Target, an IS1 family transposase from Enterobacteriaceae: SLKKLRPQSVTSRIQPGSDVIVCAEMDEQWGYVGAKSRQRWLFYAYDRIRRTVVAHVFGKRTLATLERLLGLLSAFEVVVWMTDGWPLYESRLKGELHVI

Starting minibinder, 71 residues: SAEMERRLNEALRLMAAGLRKYSGLSHRLRTRVAKDFIRDIDETVEAGILIDVPEFERKLERKFREAAREQ

Modelled complex:
């Protein structure tokens, strides 16, 4: 069975304001919130260098859910955003260094 | 280790500063330089090798200048 995740979380392994995240990989996948019967999209940001999930949220596959994730990330210094080609990422990250 | 973390953060700040300094490069070229250095940092850290920050800074500047000549 799937390992249970909190509805959202921010890592304690990376210190906002002192640790720099150069590579925030964002992706989304079909998943569950708490019990297996609750199906939601998992949005997350991953620091490849530190091998650490920086933050995650569950929600509908919408801008509102992405905004919640970005809100959790707002305390961190992110140099480069890496995502798939989903147009919502492109539009929301306009003005940042964003790599597909 | 604490020393590796300090050097990692310094290298990443240098990369961020370089991207701002060379903001005139096309998105494609800035992306190429960024991806190359992210890979280099990742491999160095994974190998347990301390980042040589002065050399990283020189290499970074050289790569940005090379990219600028291509444009």
């Amino acid at each position: 069975s799937l390992k249970k995740l909190r509805p959202q979380s921010v890592t304690s392994r990376i210190q906002p304001g002192s640790d720099v995240i150069v590579c925030a990989e964002m992706d989304e996948q079909w998943g569950y919130v708490g019990a297996k019967s609750r199906q939601r999209w998992l949005f997350y940001a991953y620091d490849r260098i530190r091998r650490t999930v920086v933050a995650h949220v569950f929600g509908k596959r919408t801008l509102a859910t992405l905004e919640r994730l970005l809100g959790l990330l707002s305390a961190f210094e992110v140099v480069v955003w890496m995502t798939d080609g989903w147009p919502l990422y492109e539009s929301r990250l306009k003005g940042e260094l964003h790599v597909i | 280790s604490a020393e590796m973390e300090r050097r990692l953060n310094e290298a990443l700040r240098l990369m961020a500063a370089g991207l701002r300094k060379y903001s005139g490069l096309s998105h494609r070229l800035r992306t190429r330089v960024a991806k190359d250095f992210i890979r280099d940092i990742d491999e160095t850290v994974e190998a347990g090798i301390l980042i040589d920050v002065p050399e990283f800074e020189r290499k970074l500047e050289r790569k940005f200048r090379e990219a600028a000549r291509e444009q």

The site on the target is a hydrophobic surface of strands and loops, including V20, V22, I49, V79, V80 and L97, with charged D19, R50, R51 and E96 alongside. The binder meets it with helices 1 and 2. All structures, and all gains, losses and neutral effects, are computational estimates rather than measurements. Each design is compared with the parent sequence, the best one up to that point.

## Design 1

Taken alone, N9Y is predicted to make binding far weaker. In helix 1, binder N9 hydrogen-bonds to target D19 and R50 and to the backbone of S18 and V20. With tyrosine, the binder cannot be placed reliably, suggesting that the ring is too large for this polar niche.

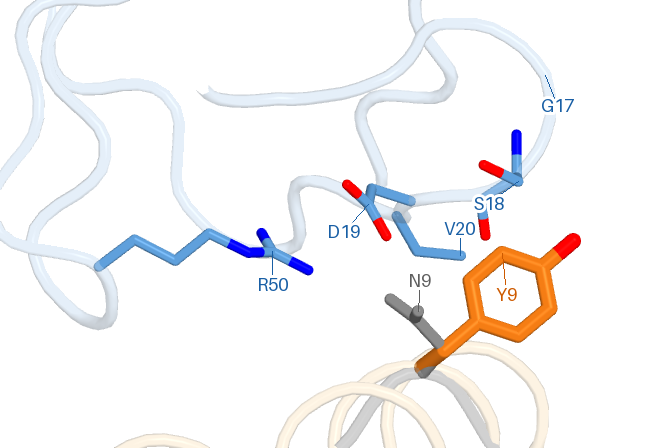
N9Y laid onto the parent pose near target S18, D19, V20 and R50, with the old side chain gray, the new one orange and target residues blue. Dashes in these pictures mark polar contacts in a single prediction; the text follows the consensus of the predictions, so the two can differ.

## Design 2

The computed effect of A34I is strongly detrimental. Binder A34, in helix 2, only grazes target V80 and L97. The variant yields no dependable complex, perhaps because a branched side chain leaves the helix no room to settle.

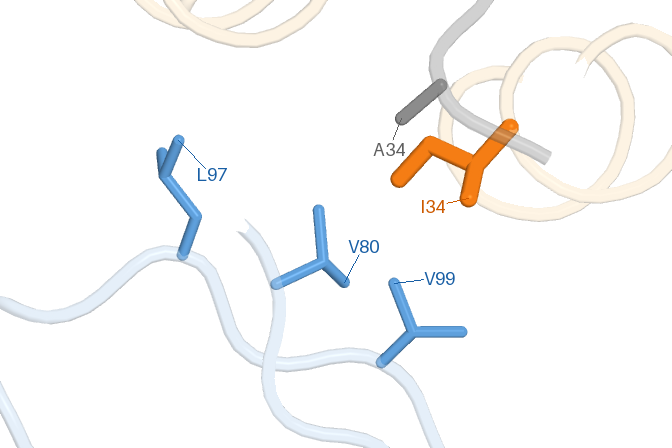
A34I beside target V80, L97 and V99.

## Design 3

With V45Y, the modelled interaction gains strength. In helix 2, valine scarcely reaches target I49, whereas tyrosine lies against I49 and R50, so a longer side chain may suit this loop. Elsewhere, binder L19 and R20 gain contact with target E96, including a salt bridge from R20. V45Y is carried forward.

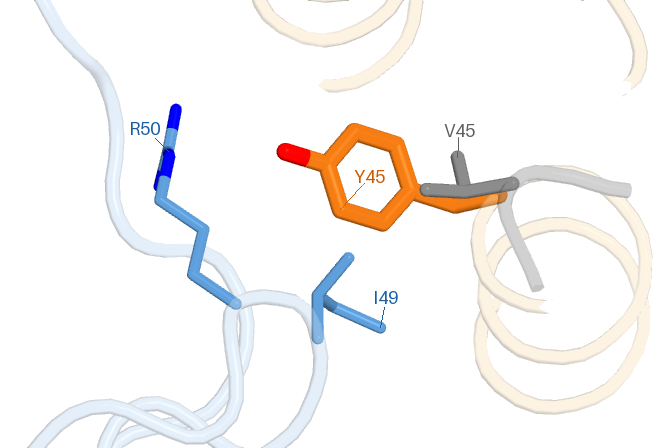
V45Y beside target I49 and R50.

## Design 4

For L8I/L19F, binding is expected to fall sharply. In helix 1, I8 keeps target I49 but loses R50, while F19 keeps target L97 but loses E96. Binder R20 also parts from E96, and binder N9 loses its hydrogen bond to target D19. Both changes preserve hydrophobicity, which points to shape, though either could be responsible.

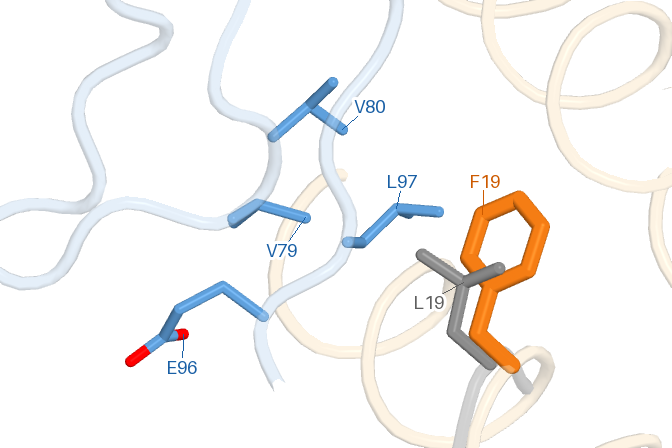
L19F among target V79, V80, E96 and L97.

## Design 5

On its own, I41Q is predicted to bind far less tightly than the parent sequence. Binder I41, in helix 2, rests against target I49, and no reliable arrangement emerges with glutamine. A polar amide probably fits poorly at this hydrophobic contact.

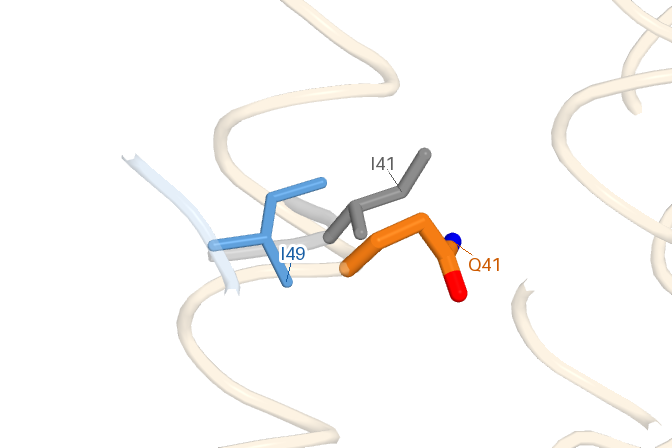
I41Q beside target I49.

## Design 6

The computed effect of L12G/E46S is strongly favorable. In helix 1, L12 presses against target V20 and V22, which glycine only skims. In helix 2, S46 gives up the salt bridge to target R51, and binder I38 trades target V22 for C23. Lost contacts do not explain the gain. Removing bulk may let the helices seat better, but the changes are not separated here. Both enter the parent sequence.

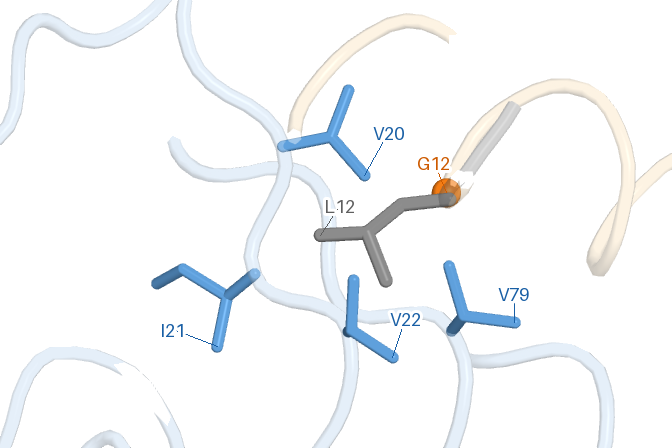
L12G facing target V20, V22 and V79.

## Design 7

The H27N/I41L variant keeps the modelled strength of the parent sequence and is not adopted. In helix 2, N27 loses the hydrogen bond to the target H98 backbone, and L41 contacts target V22 instead of I49. Binder M15 shifts from target V22 to V79 and V80. Position 41 appears to accept another aliphatic residue.

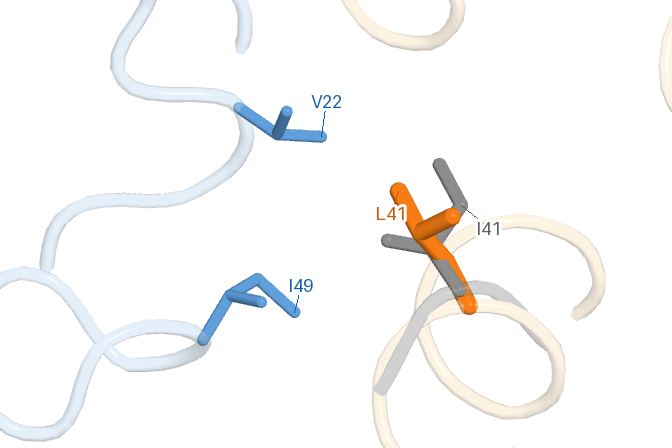
I41L with target V22 and I49.

## Design 8

For Y45Q, binding is expected to hold. Glutamine retains contact with target I49 but not R50, suggesting that an aromatic ring is unnecessary in this background. The parent sequence keeps tyrosine.

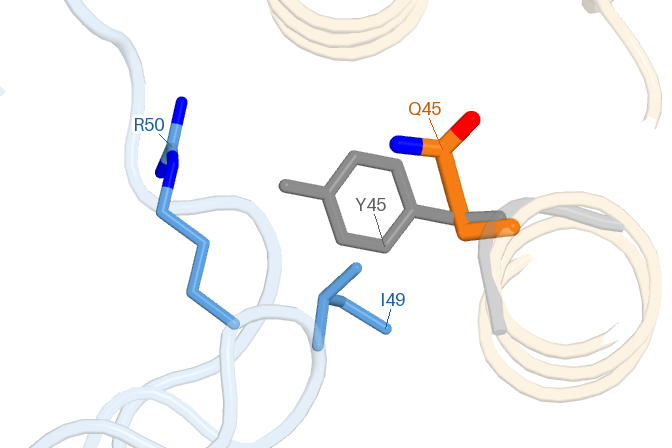
Y45Q beside target I49 and R50.

## Design 9

By prediction, R20G/D42E may well bind as tightly as the parent sequence. Glycine in helix 1 removes the packing and salt bridge with target E96. In helix 2, E42 stays against target I49 and pairs with R48 instead of R51. The E96 bridge seems dispensable, unless the changes offset each other. Neither is kept.

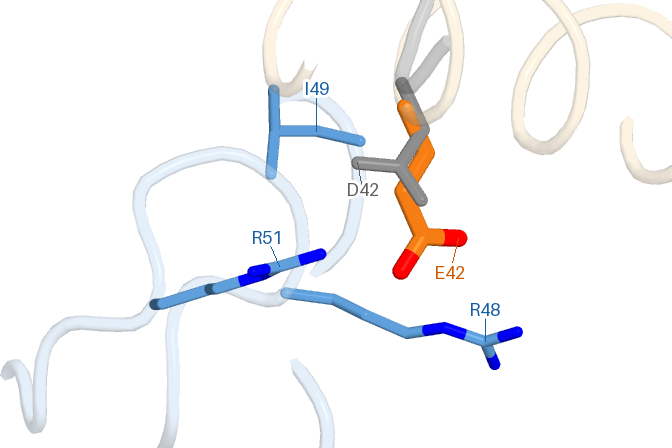
D42E near target R48, I49 and R51.

## Design 10

The computed effect of H27K is neutral. Lysine, also a hydrogen-bond donor, reaches the backbone of target H98 as histidine does, which may explain the tolerance. The binder retains H27.

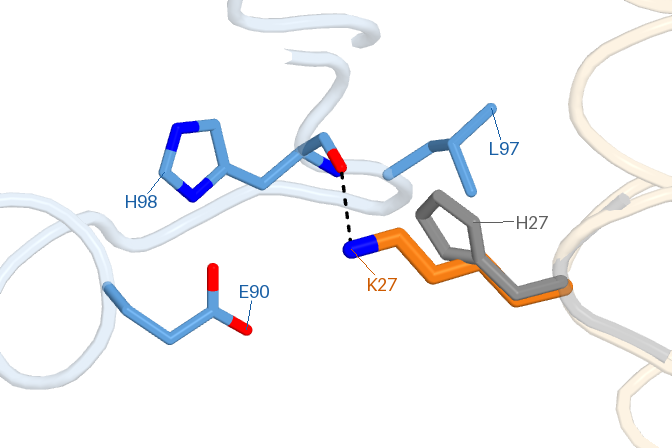
H27K near target E90, L97 and H98.

## Design 11

With G12V, the modelled interaction loses strength. Valine restores the packing against target V20 and V22 that leucine made, yet glycine fares better and stays. This supports the inference that helix 1 benefits from minimal bulk here.

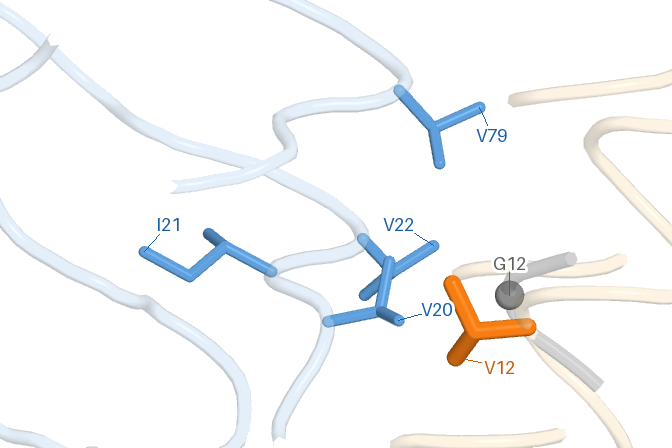
G12V facing target V20, V22 and V79.

## Design 12

For R13D, binding is expected to drop steeply. Binder R13, in helix 1, hydrogen-bonds to the target S18 backbone and lies along V20. Aspartate instead pairs with target R50, and the binder takes a different pose. A short acid presumably cannot replace arginine's reach and donor groups.

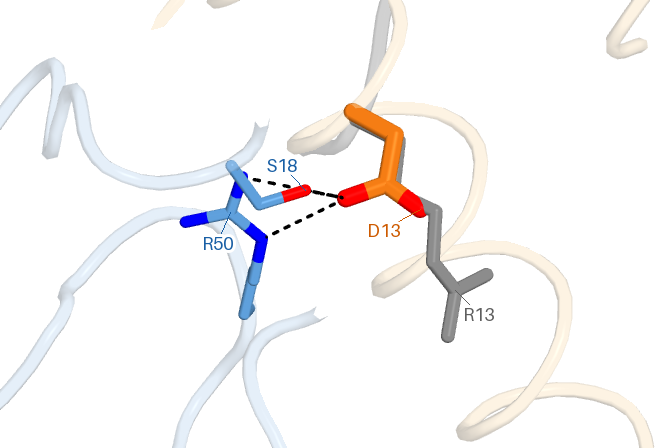
R13D near target S18 and R50, with the old binder laid onto the new pose.

## Design 13

Taken alone, K35R is predicted to leave binding about the same. In helix 2, lysine leans on target M82, whereas arginine only brushes V99 and I100. The M82 contact seems to matter little, and the parent sequence is unchanged.

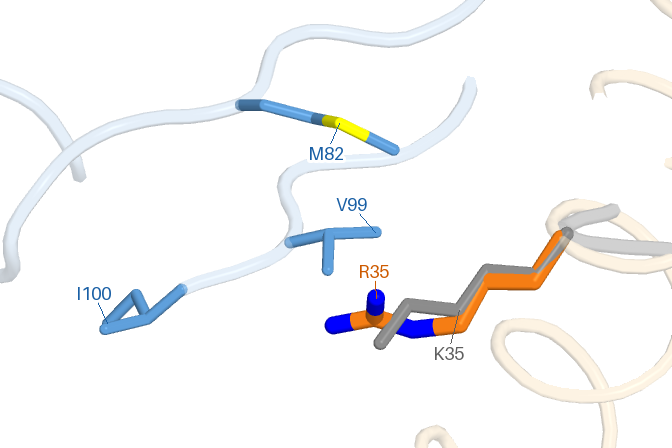
K35R near target M82, V99 and I100.

## Design 14

The computed effect of N9S/R30L is neutral, and neither change is kept. Binder S9 loses hydrogen bonds to target S18, D19 and R50, but fits against D19 and V20 and still bonds to the V20 backbone. In helix 2, L30 covers target L97 as arginine does. A small polar residue may suffice at binder position 9.

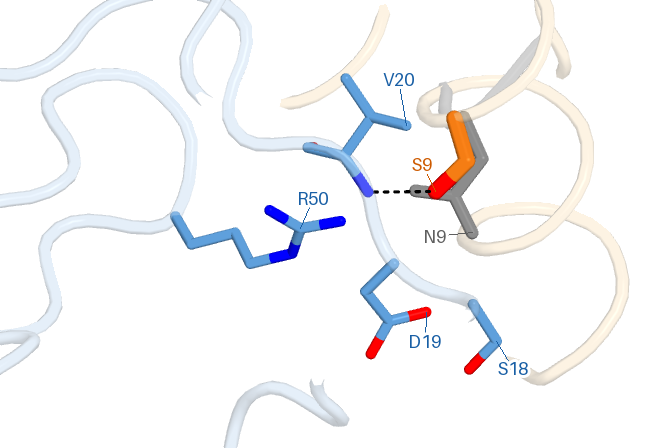
N9S among target S18, D19, V20 and R50.

## Design 15

With L8D, the modelled interaction weakens greatly. Aspartate still meets target I49 but loses R50. Binder N9 loses its packing on target D19 and its bond to the V20 backbone, and binder A16 leaves target V79. New salt bridges, from binder R20 and D42 to target E77 and R48 respectively, do not compensate. A charge at this nonpolar contact probably unsettles helix 1.

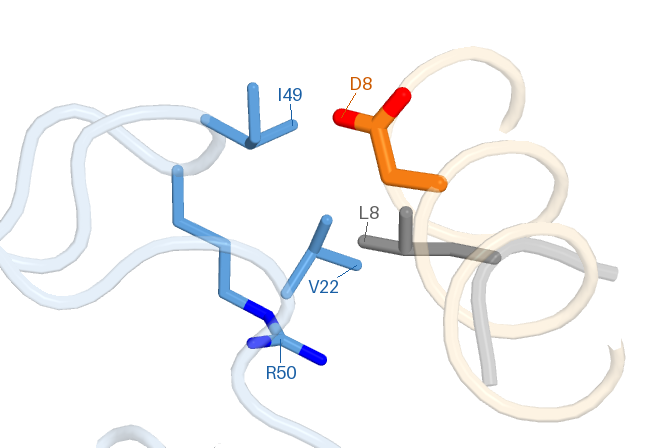
L8D near target V22, I49 and R50.

## Design 16

For E5I/Y45R, binding is expected to stay level, and the pair is not adopted. In helix 1, I5 removes both a salt bridge to target R50 and a like charge near target D19, effects that may cancel. Binder R45 loses target R50 and hardly reaches I49, while binder M15 gains target V79 and V80.

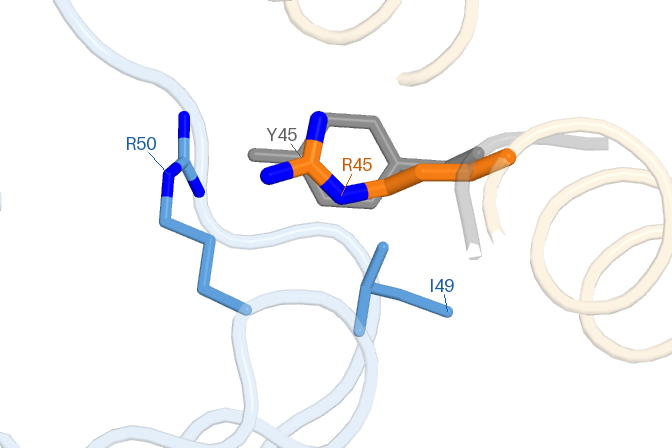
Y45R beside target I49 and R50.

## Final sequence and site preferences

The best design, V45Y/L12G/E46S, is predicted to bind far better than the start and has a confidently modelled interface: SAEMERRLNEAGRLMAAGLRKYSGLSHRLRTRVAKDFIRDIDETYSAGILIDVPEFERKLERKFREAAREQ

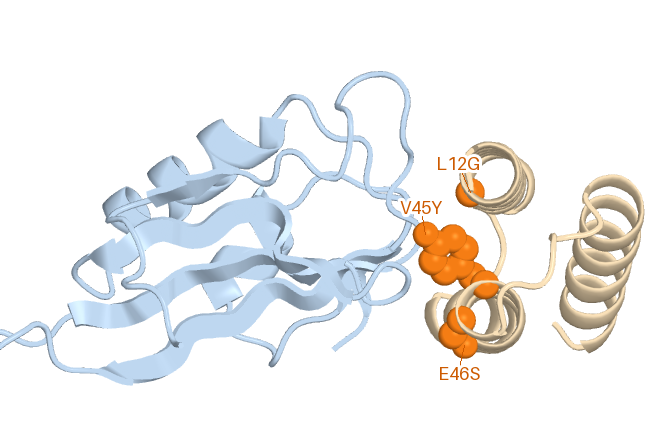
The final complex, with the target pale blue, the binder pale orange and the changes L12G, V45Y and E46S as orange spheres.

The predictions favor a binder that sets aliphatic side chains, L8 and isoleucine or leucine at 41, against target I49. Along the target S18–V22 loop, they favor a small polar residue at binder position 9, glycine at 12 and arginine at 13. Alanine suits binder position 34, near target V80 and L97. At binder position 45, tyrosine outperforms valine, and glutamine serves about as well as tyrosine.

Binder positions 5, 20, 27, 30, 35, 42 and 46 tolerate the substitutions tried, although most appear only in paired changes. The features to avoid are bulk at binder positions 9, 12 and 34, aspartate at 8 or 13, a polar amide at 41, and the L8I/L19F pair. Overall, the predictions favor close fit and hydrogen bonding to the target loop backbone over additional salt bridges.